Engineer: The target is a Sel1 repeat protein from Arachnia, possibly a single domain of it: MSQDVEALIDLGFKAYGRGDNTQAARWWRMAAAQRRSDAMVNLGLLVNNPADRDEATQWFFRAALLGNTDGMLLLSGILQEQGDHAVAQNWLQKAADLGDPRAVDALTRARNTPRRMETDPKHGETDQLDDLTLVD

The starting binder is this nanobody, numbered sequentially along its chain: DVQLQASGGGSVQAGGSLRLSCVASQNALLLGLMGWYRQVPGSQRERVALIGLSRKNYAGSVEGRFTISRDNAKNSIYLQMNNLKPEDSAVYYCRAFYQGDYWGQGTQVTVSS

Modelled complex:
């Protein structure tokens, strides 16, 4: 079924606004099928389950491949949680290269230490998205 | 635990403006689905404005008068309310959905004729 994709996104927001996440996901799946990366991120957020991140990861990855920097940051957070720090860092850097202020700010704070990340035994701590700047 | 703090409510005359602010305690919440709701005593909370990552969505009664925005540097969302009417009087709540559902405390908006 072909519908105006803007209408599909709005129907998703209306359903979400009244607490109907199942129907919101249905509308946003239809919009994501039309390559709308904002719908992919919204859908990933709805299905993001700490016990099973697989579907959310796929939606964030698809959004990130389309240049959506929210998708990149969300994907980076999941990868850091899973211990894939090098891959997570690459997505963070890509979001920063596209000018995302959250990624730029995080990398700017890292640069206020020595320009190369030295061998100090610092590891990123606990909060998965607050640690997006963790680097080697 | 309260992760969102709303402020900026107050009393204004009809036709006036107010700007609500909602500050998140963690920057991660700004990656979520966020928005503003309002409630009049005895009624259910109703959607006012939602913001996804780039897409905004408004209740019909406020479209053209209210603007939702996001400022990631300040961990905040805002609701600019222009041309206020007495029927906009309510307690306004901010909401974030990110790995869970979070609600701020309300801020009262009162619009007098």
């Amino acid at each position: 079924m072909s519908q105006d994709v803007e209408a599909l996104i709005d129907l998703g927001f209306k359903a979400y606004g009244r607490g109907d996440n199942t129907q919101a996901a249905r509308w946003w799946r239809m919009a994501a099928a039309q390559r709308r990366s904002d719908a992919m991120v919204n859908l990933g957020l709805l299905v993001n389950n700490p016990a099973d991140r697989d579907e959310a990861t796929q939606w964030f990855f698809r959004a990130a491949l389309l240049g959506n920097t929210d998708g990149m940051l969300l994907l980076s957070g999941i990868l850091q949680e899973q211990g894939d720090h090098a891959v997570a860092q690459n997505w963070l850097q890509k979001a920063a290269d596209l000018g995302d202020p959250r990624a730029v700010d995080a990398l700017t704070r890292a640069r206020n230490t020595p320009r190369r990340m030295e061998t100090d035994p610092k590891h990123g701590e606990t909060d998965q998205l607050d640690d997006l700047t963790l680097v080697d | 635990d309260v992760q969102l703090q709303a402020s900026g409510g107050g009393s204004v005359q009809a036709g006036g403006s107010l700007r609500l602010s909602c500050v998140a305690s963690q920057n991660a919440l700004l990656l979520g689905l966020m928005g503003w709701y309002r409630q009049v005593p005895g009624s259910q909370r109703e959607r006012v404005a939602l913001i996804g990552l780039s897409r905004k969505n408004y209740a019909g009664s406020v479209e053209g008068r209210f603007t939702i925005s996001r400022d990631n540097a300040k961990n905040s969302i805002y609701l600019q309310m222009n041309n206020l009417k007495p029927e906009d009087s309510a307690v306004y709540y901010c909401r974030a959905f990110y790995q869970g559902d979070y609600w701020g405390q309300g801020t009262q908006v009162t619009v007098s004729s």

How does it sit?

Analyst: It lies across a largely helical surface. The binder's Leu33, Leu50, Arg95 and Phe97 gather around the target's Phe13 and Tyr16. Binder Leu31 reaches target Leu73 and Leu74, while binder Arg55 forms salt bridges with target Glu6 and Asp10. All structures and binding changes here are computed predictions, not measurements.

Engineer: What happens with R95W and Q99A in CDR3?

Analyst: Arg95 rests against the target's Tyr16, and Gln99 grazes its Asn48 and Arg53. The mutant ranks far worse and cannot be placed reliably. Losing the closer contact at 95 is the likelier cause, though the pair doesn't separate them.

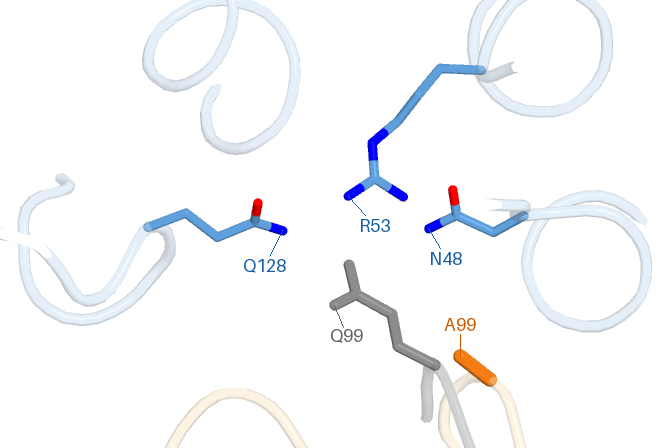
Q99A overlaid on the earlier pose near target Asn48, Arg53 and Gln128, with the old side chain gray, the new one orange and target residues blue. Each close-up shows one of several predicted models, with close polar atoms joined by dashes; the discussion ignores those that don't recur across predictions.

Engineer: How about L31I with F97L?

Analyst: In CDR1, Leu31 contacts the target's Leu73, Leu74 and Arg102; in CDR3, Phe97 contacts its Tyr16 and Leu46. This mutant ranks better and becomes the current lead. Ile31 trades target Arg102 for Asp70, and Leu97 adds target Leu45. The pose shifts, bringing binder Leu33 onto target Phe13 and letting binder Tyr98's backbone hydrogen-bond to target Asn48, while some other contacts lapse. The reshaped hydrophobic side chains may fit more snugly, but neither can take sole credit.

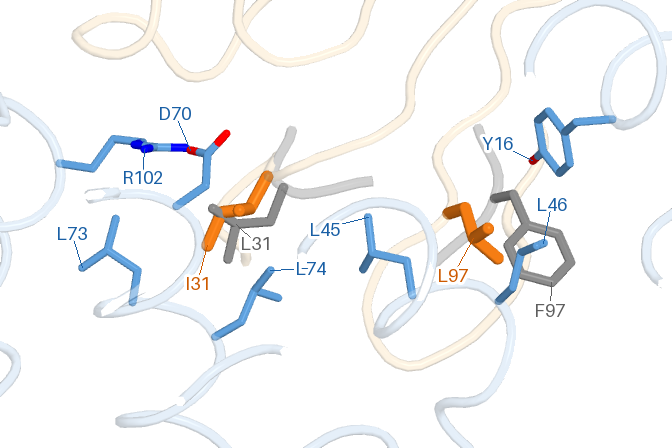
L31I and F97L with target Tyr16, Leu45, Leu46, Asp70, Leu73, Leu74 and Arg102.

Engineer: And L29I with G52Q?

Analyst: Leu29 lies against the target's Arg102, and Gly52 in CDR2 just brushes its Phe13. The pair is predicted to be severely damaging. With no dependable pose, the contacts cannot say which mutation is responsible.

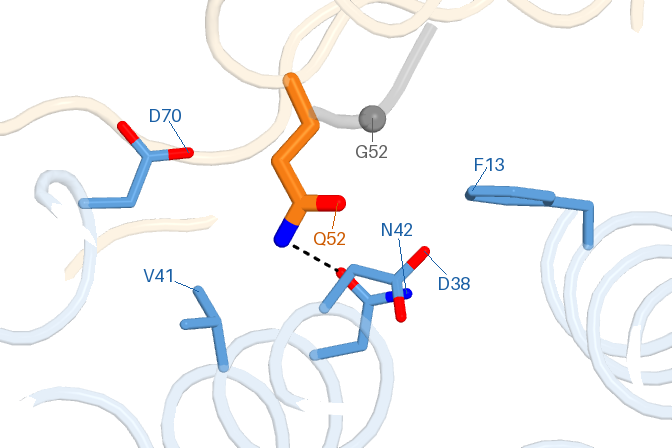
G52Q with target Phe13, Asp38, Val41, Asn42 and Asp70.

Engineer: What does R95V do?

Analyst: In the current lead, Arg95 both leans on the target's Tyr16 and hydrogen-bonds to it. Predicted affinity is far lower, and the binding mode becomes uncertain. Valine is short and has no side-chain donor, so it probably cannot replace either interaction.

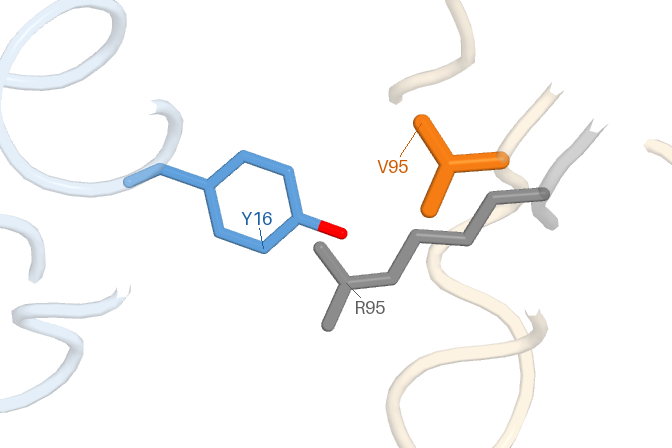
R95V beside target Tyr16.

Engineer: And R95P?

Analyst: That replaces the same partner of target Tyr16. It also ranks far worse, without a trustworthy placement. Proline lacks arginine's reach and polar tip, and may distort the backbone at the base of CDR3.

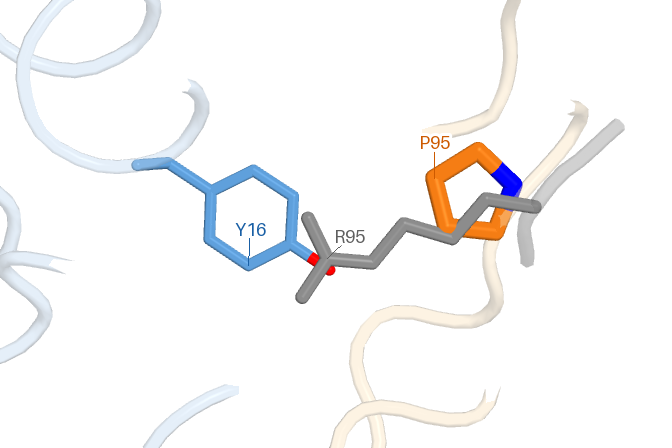
R95P beside target Tyr16.

Engineer: What about L30Q with L53Y?

Analyst: Leu30 only skims the target's Arg102, while Leu53 in CDR2 lies against its Asp38 and Asp70. Together they rank far worse. Gln30 stays marginal, and Tyr53 keeps only Asp70. Contacts with target Tyr16 and Gly17 appear, but binder Ile31 loses target Leu73, and the bond to target Asn48 goes. A bulky ring at 53 may push the binder out of register, although it isn't tested alone.

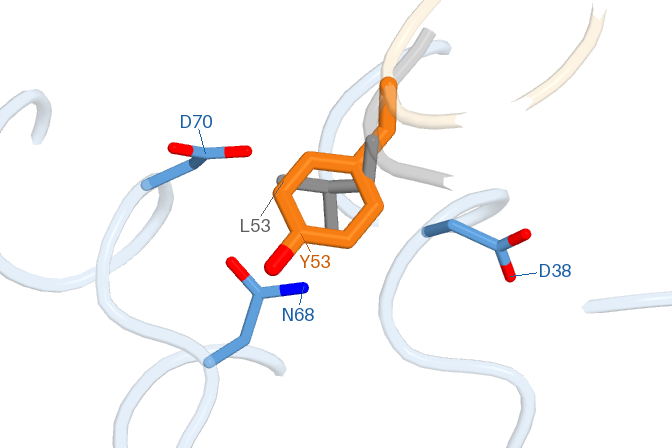
L53Y with target Asp38, Asn68 and Asp70.

Engineer: How does G32D fare?

Analyst: Gly32 in CDR1 has only a glancing contact with the target's Leu45. Aspartate is predicted to be very damaging, leaving no convincing complex. A carboxylate is probably costly beside that hydrophobic residue, and the loop may also need glycine's flexibility.

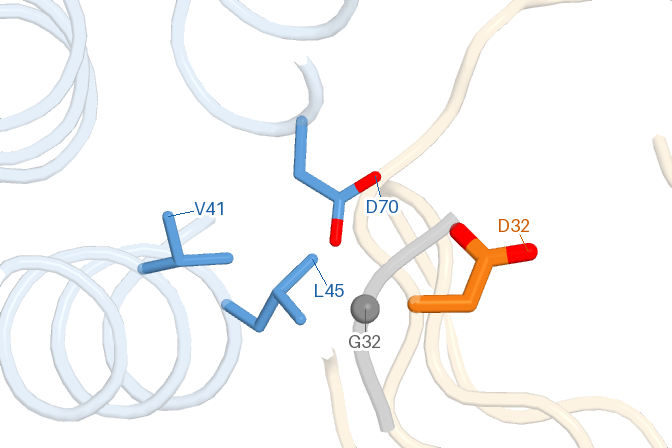
G32D overlaid on the earlier pose near target Val41, Leu45 and Asp70.

Engineer: Take L33V with G52F.

Analyst: Leu33 nestles among the target's Phe13, Tyr16 and Trp28, and Gly52 sits at the edge of Phe13. Predicted affinity falls sharply, and no pose is well supported. A rigid ring at 52 may fit poorly, but the shorter residue at 33 confounds that reading.

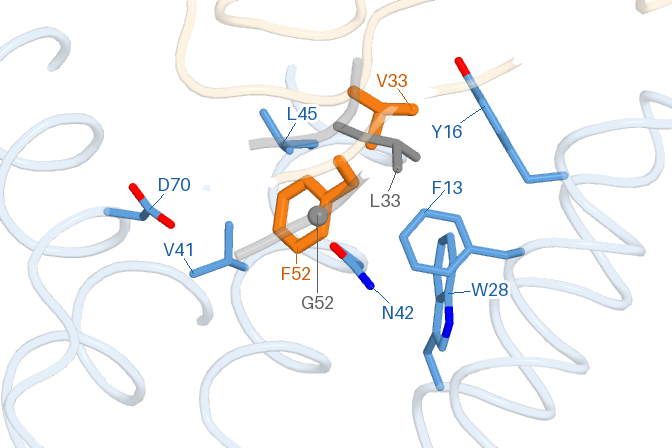
L33V and G52F with target Phe13, Tyr16, Trp28, Val41, Asn42, Leu45 and Asp70.

Engineer: What do L50W and R55Y do to CDR2?

Analyst: Leu50 touches the target's Phe13 and Tyr16. Arg55 runs along its Ile9 and Phe13 and pairs with Glu6 and Asp10. The mutant ranks far worse, with its placement unresolved. Tyrosine cannot make those salt bridges, and tryptophan may crowd the target's rings; either could be enough.

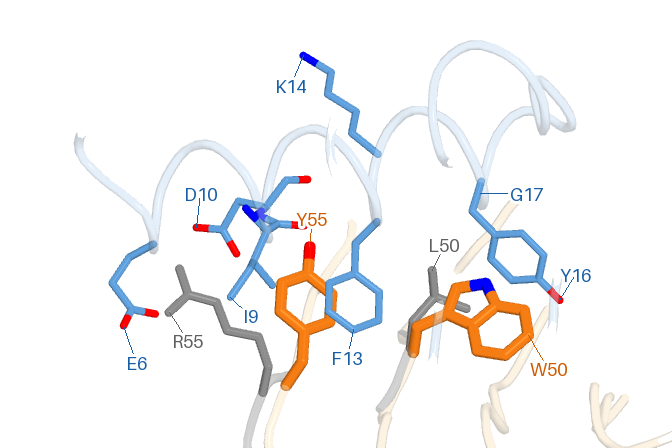
R55Y and L50W overlaid on the earlier pose near target Glu6, Ile9, Asp10, Phe13 and Tyr16.

Engineer: And G52M with L97F?

Analyst: Gly52 is scarcely in contact with the target's Phe13, whereas Leu97 meets its Tyr16, Leu45 and Leu46. Again the ranking is far worse and the pose unreliable. The starting design accommodates Phe97, so suspicion leans toward Met52, though the surroundings have changed.

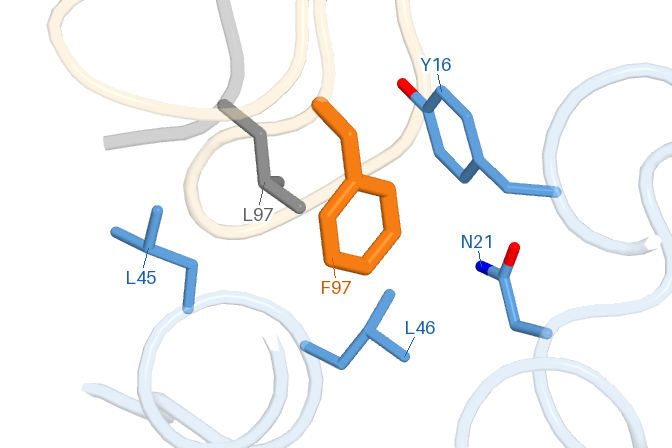
L97F with target Tyr16, Asn21, Leu45 and Leu46.

Engineer: What about L53G alone?

Analyst: Leu53 sits against the target's Asp38 and Asp70. The mutant ranks far better and is now the current lead. Gly53 only grazes Asp70, and the binder's framework Tyr37 regains contact with target Gly17. Removing a greasy side chain from beside two carboxylates may leave them better hydrated and let the binder settle. A contact is not necessarily a favorable one.

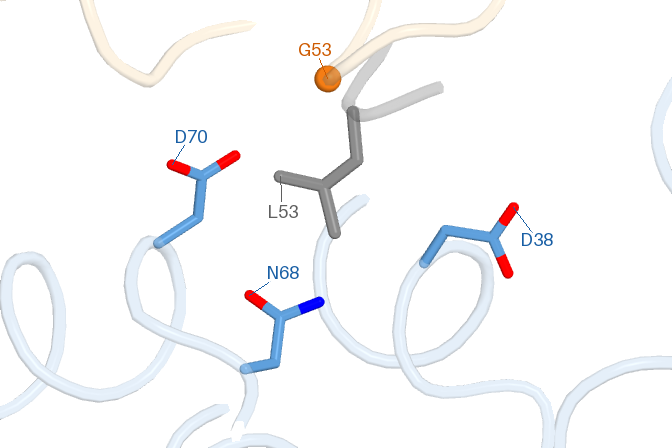
L53G with target Asp38, Asn68 and Asp70.

Engineer: How do L30E and Q99S compare?

Analyst: Leu30 now touches the target's Arg102 and hydrogen-bonds to it through the backbone. Gln99 lightly contacts target Asn48, Pro50 and Arg53. The pair is predicted to be tolerated, with no clear gain, so the current lead stays. Glu30 keeps both interactions without forming a salt bridge, and Ser99 makes a backbone hydrogen bond to target Arg53. Backbone bonds may explain why side-chain identity matters little here.

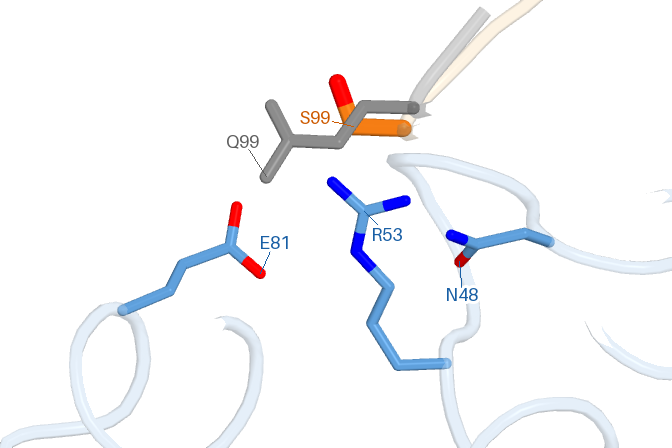
Q99S with target Asn48, Arg53 and Glu81.

Engineer: What happens with L33I and G52R?

Analyst: Leu33 contacts the target's Phe13, Tyr16, Trp28 and Asn42, while Gly52 just reaches Phe13 and Asn42. The combination is predicted to be advantageous and becomes the current lead. Ile33 keeps the aromatic contacts but releases Asn42. Arg52 lies along target Phe13, Val41 and Leu45, hydrogen-bonds to Asn42 and forms a salt bridge with Asp70.

Its hydrocarbon stem and charged tip seem to suit this mixed surface, and glutamine, phenylalanine and methionine all lack that charge. However, those mutants still had Leu53, and Ile33 arrives alongside Arg52, so arginine's share is uncertain.

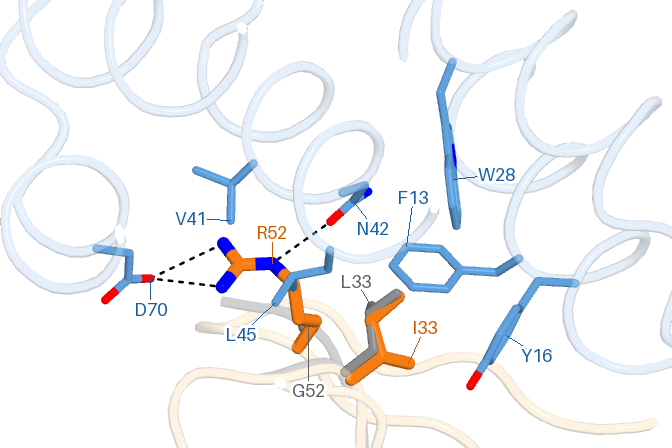
L33I and G52R with target Phe13, Tyr16, Trp28, Val41, Asn42, Leu45 and Asp70.

Engineer: And I31M?

Analyst: Ile31 spans the target's Asp70, Leu73, Leu74 and Arg102. Predicted affinity is essentially unchanged, and Ile31 stays. Methionine keeps only the two leucines, and binder Tyr98 loses its bond to target Asn48. Covering the leucines may be this position's main job.

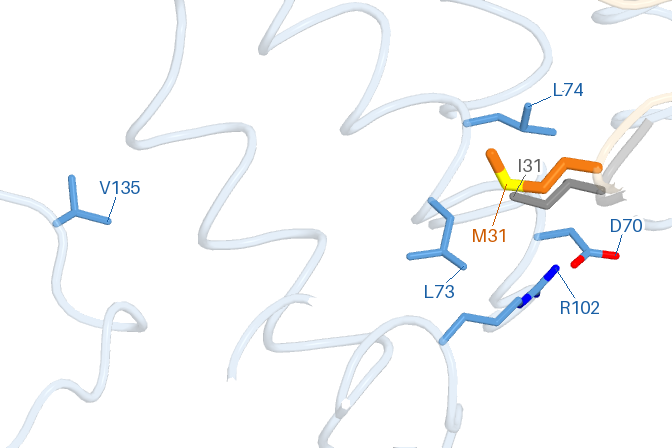
I31M with target Asp70, Leu73, Leu74, Arg102 and Val135.

Engineer: What about I33V with G53S?

Analyst: Ile33 meets the target's Phe13, Tyr16 and Trp28, and Gly53 skirts its Asp70. This ranks about level with the current lead and isn't carried forward. Val33 loses Trp28, Ser53 remains marginal, and binder Tyr37 gains a hydrogen bond to the backbone of target Gly17. Serine is apparently small enough, and valine's acceptance here suggests Phe52 was the larger problem earlier.

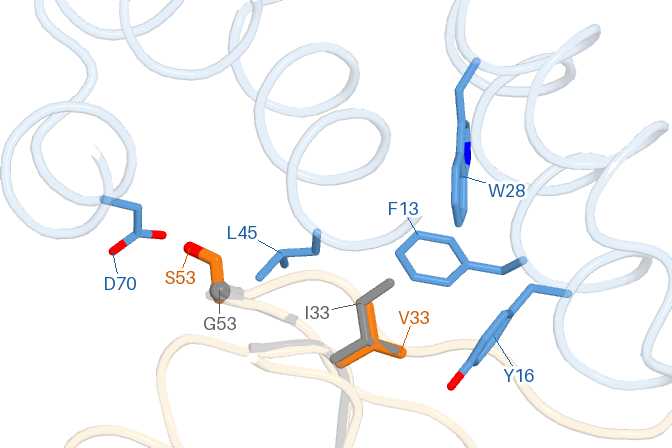
I33V and G53S with target Phe13, Tyr16, Trp28, Leu45 and Asp70.

Engineer: And Q26L with G32E in CDR1?

Analyst: Gln26 brushes the target's Val135, and Gly32 its Leu45. The mutant ranks worse and is set aside. Leu26 closes on Val135, while Glu32 only skims target Leu45 and Leu74. Despite gains at target Gly17 and Pro50, binder Arg95 loses its hydrogen bond to target Tyr16, and binder Tyr98 loses target Asn48 and Leu74. As with aspartate, an acid at 32 may unsettle this hydrophobic area, though Leu26 could contribute.

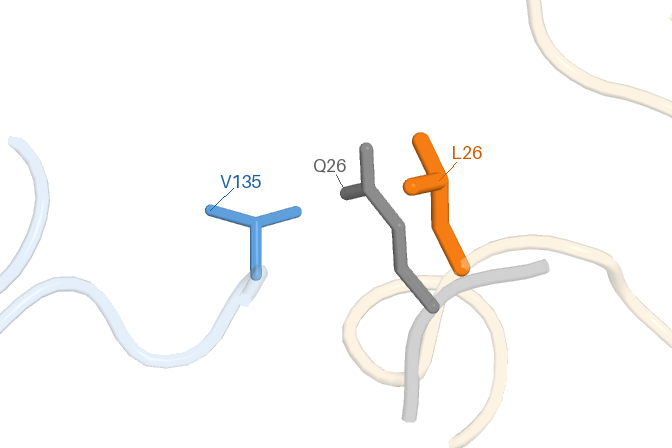
Q26L beside target Val135.

Engineer: Which design comes out best overall?

Analyst: The one carrying L31I, L33I, G52R, L53G and F97L. It ranks far better than the start, and its interface is predicted with confidence: DVQLQASGGGSVQAGGSLRLSCVASQNALLIGIMGWYRQVPGSQRERVALIRGSRKNYAGSVEGRFTISRDNAKNSIYLQMNNLKPEDSAVYYCRALYQGDYWGQGTQVTVSS

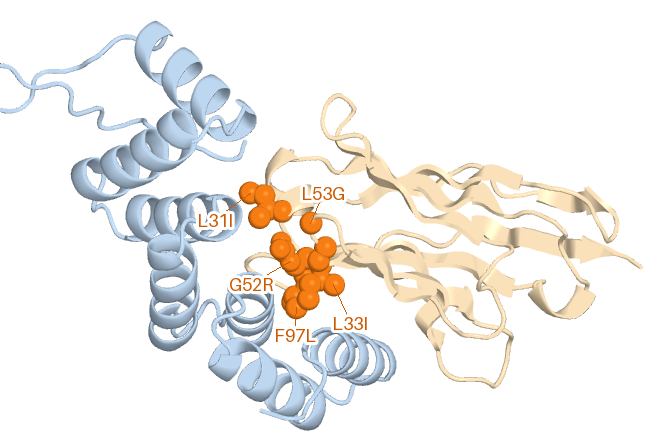
The final complex, with the target pale blue, the binder pale orange and side chains differing from the start as orange spheres.

Engineer: So what does this target want from a binder?

Analyst: The predictions favor aliphatic side chains on its hydrophobic patches: binder Ile33, Leu50 and Leu97 around target Phe13, Tyr16, Trp28, Leu45 and Leu46, and isoleucine or methionine at binder 31 over target Leu73 and Leu74. They also favor arginines that combine packing with polar bonds: binder Arg52 for target Asn42 and Asp70, Arg55 for Glu6 and Asp10, and Arg95 for Tyr16. Binder position 53 does best small, as glycine or serine, while 30 and 99 appear more permissive.

The predictions argue against replacing binder Arg95, putting an acid at 32 or leaving bulk at 53. Less certainly, because the mutations come in pairs, they discourage aromatics at 50 and 55 and large uncharged residues at 52.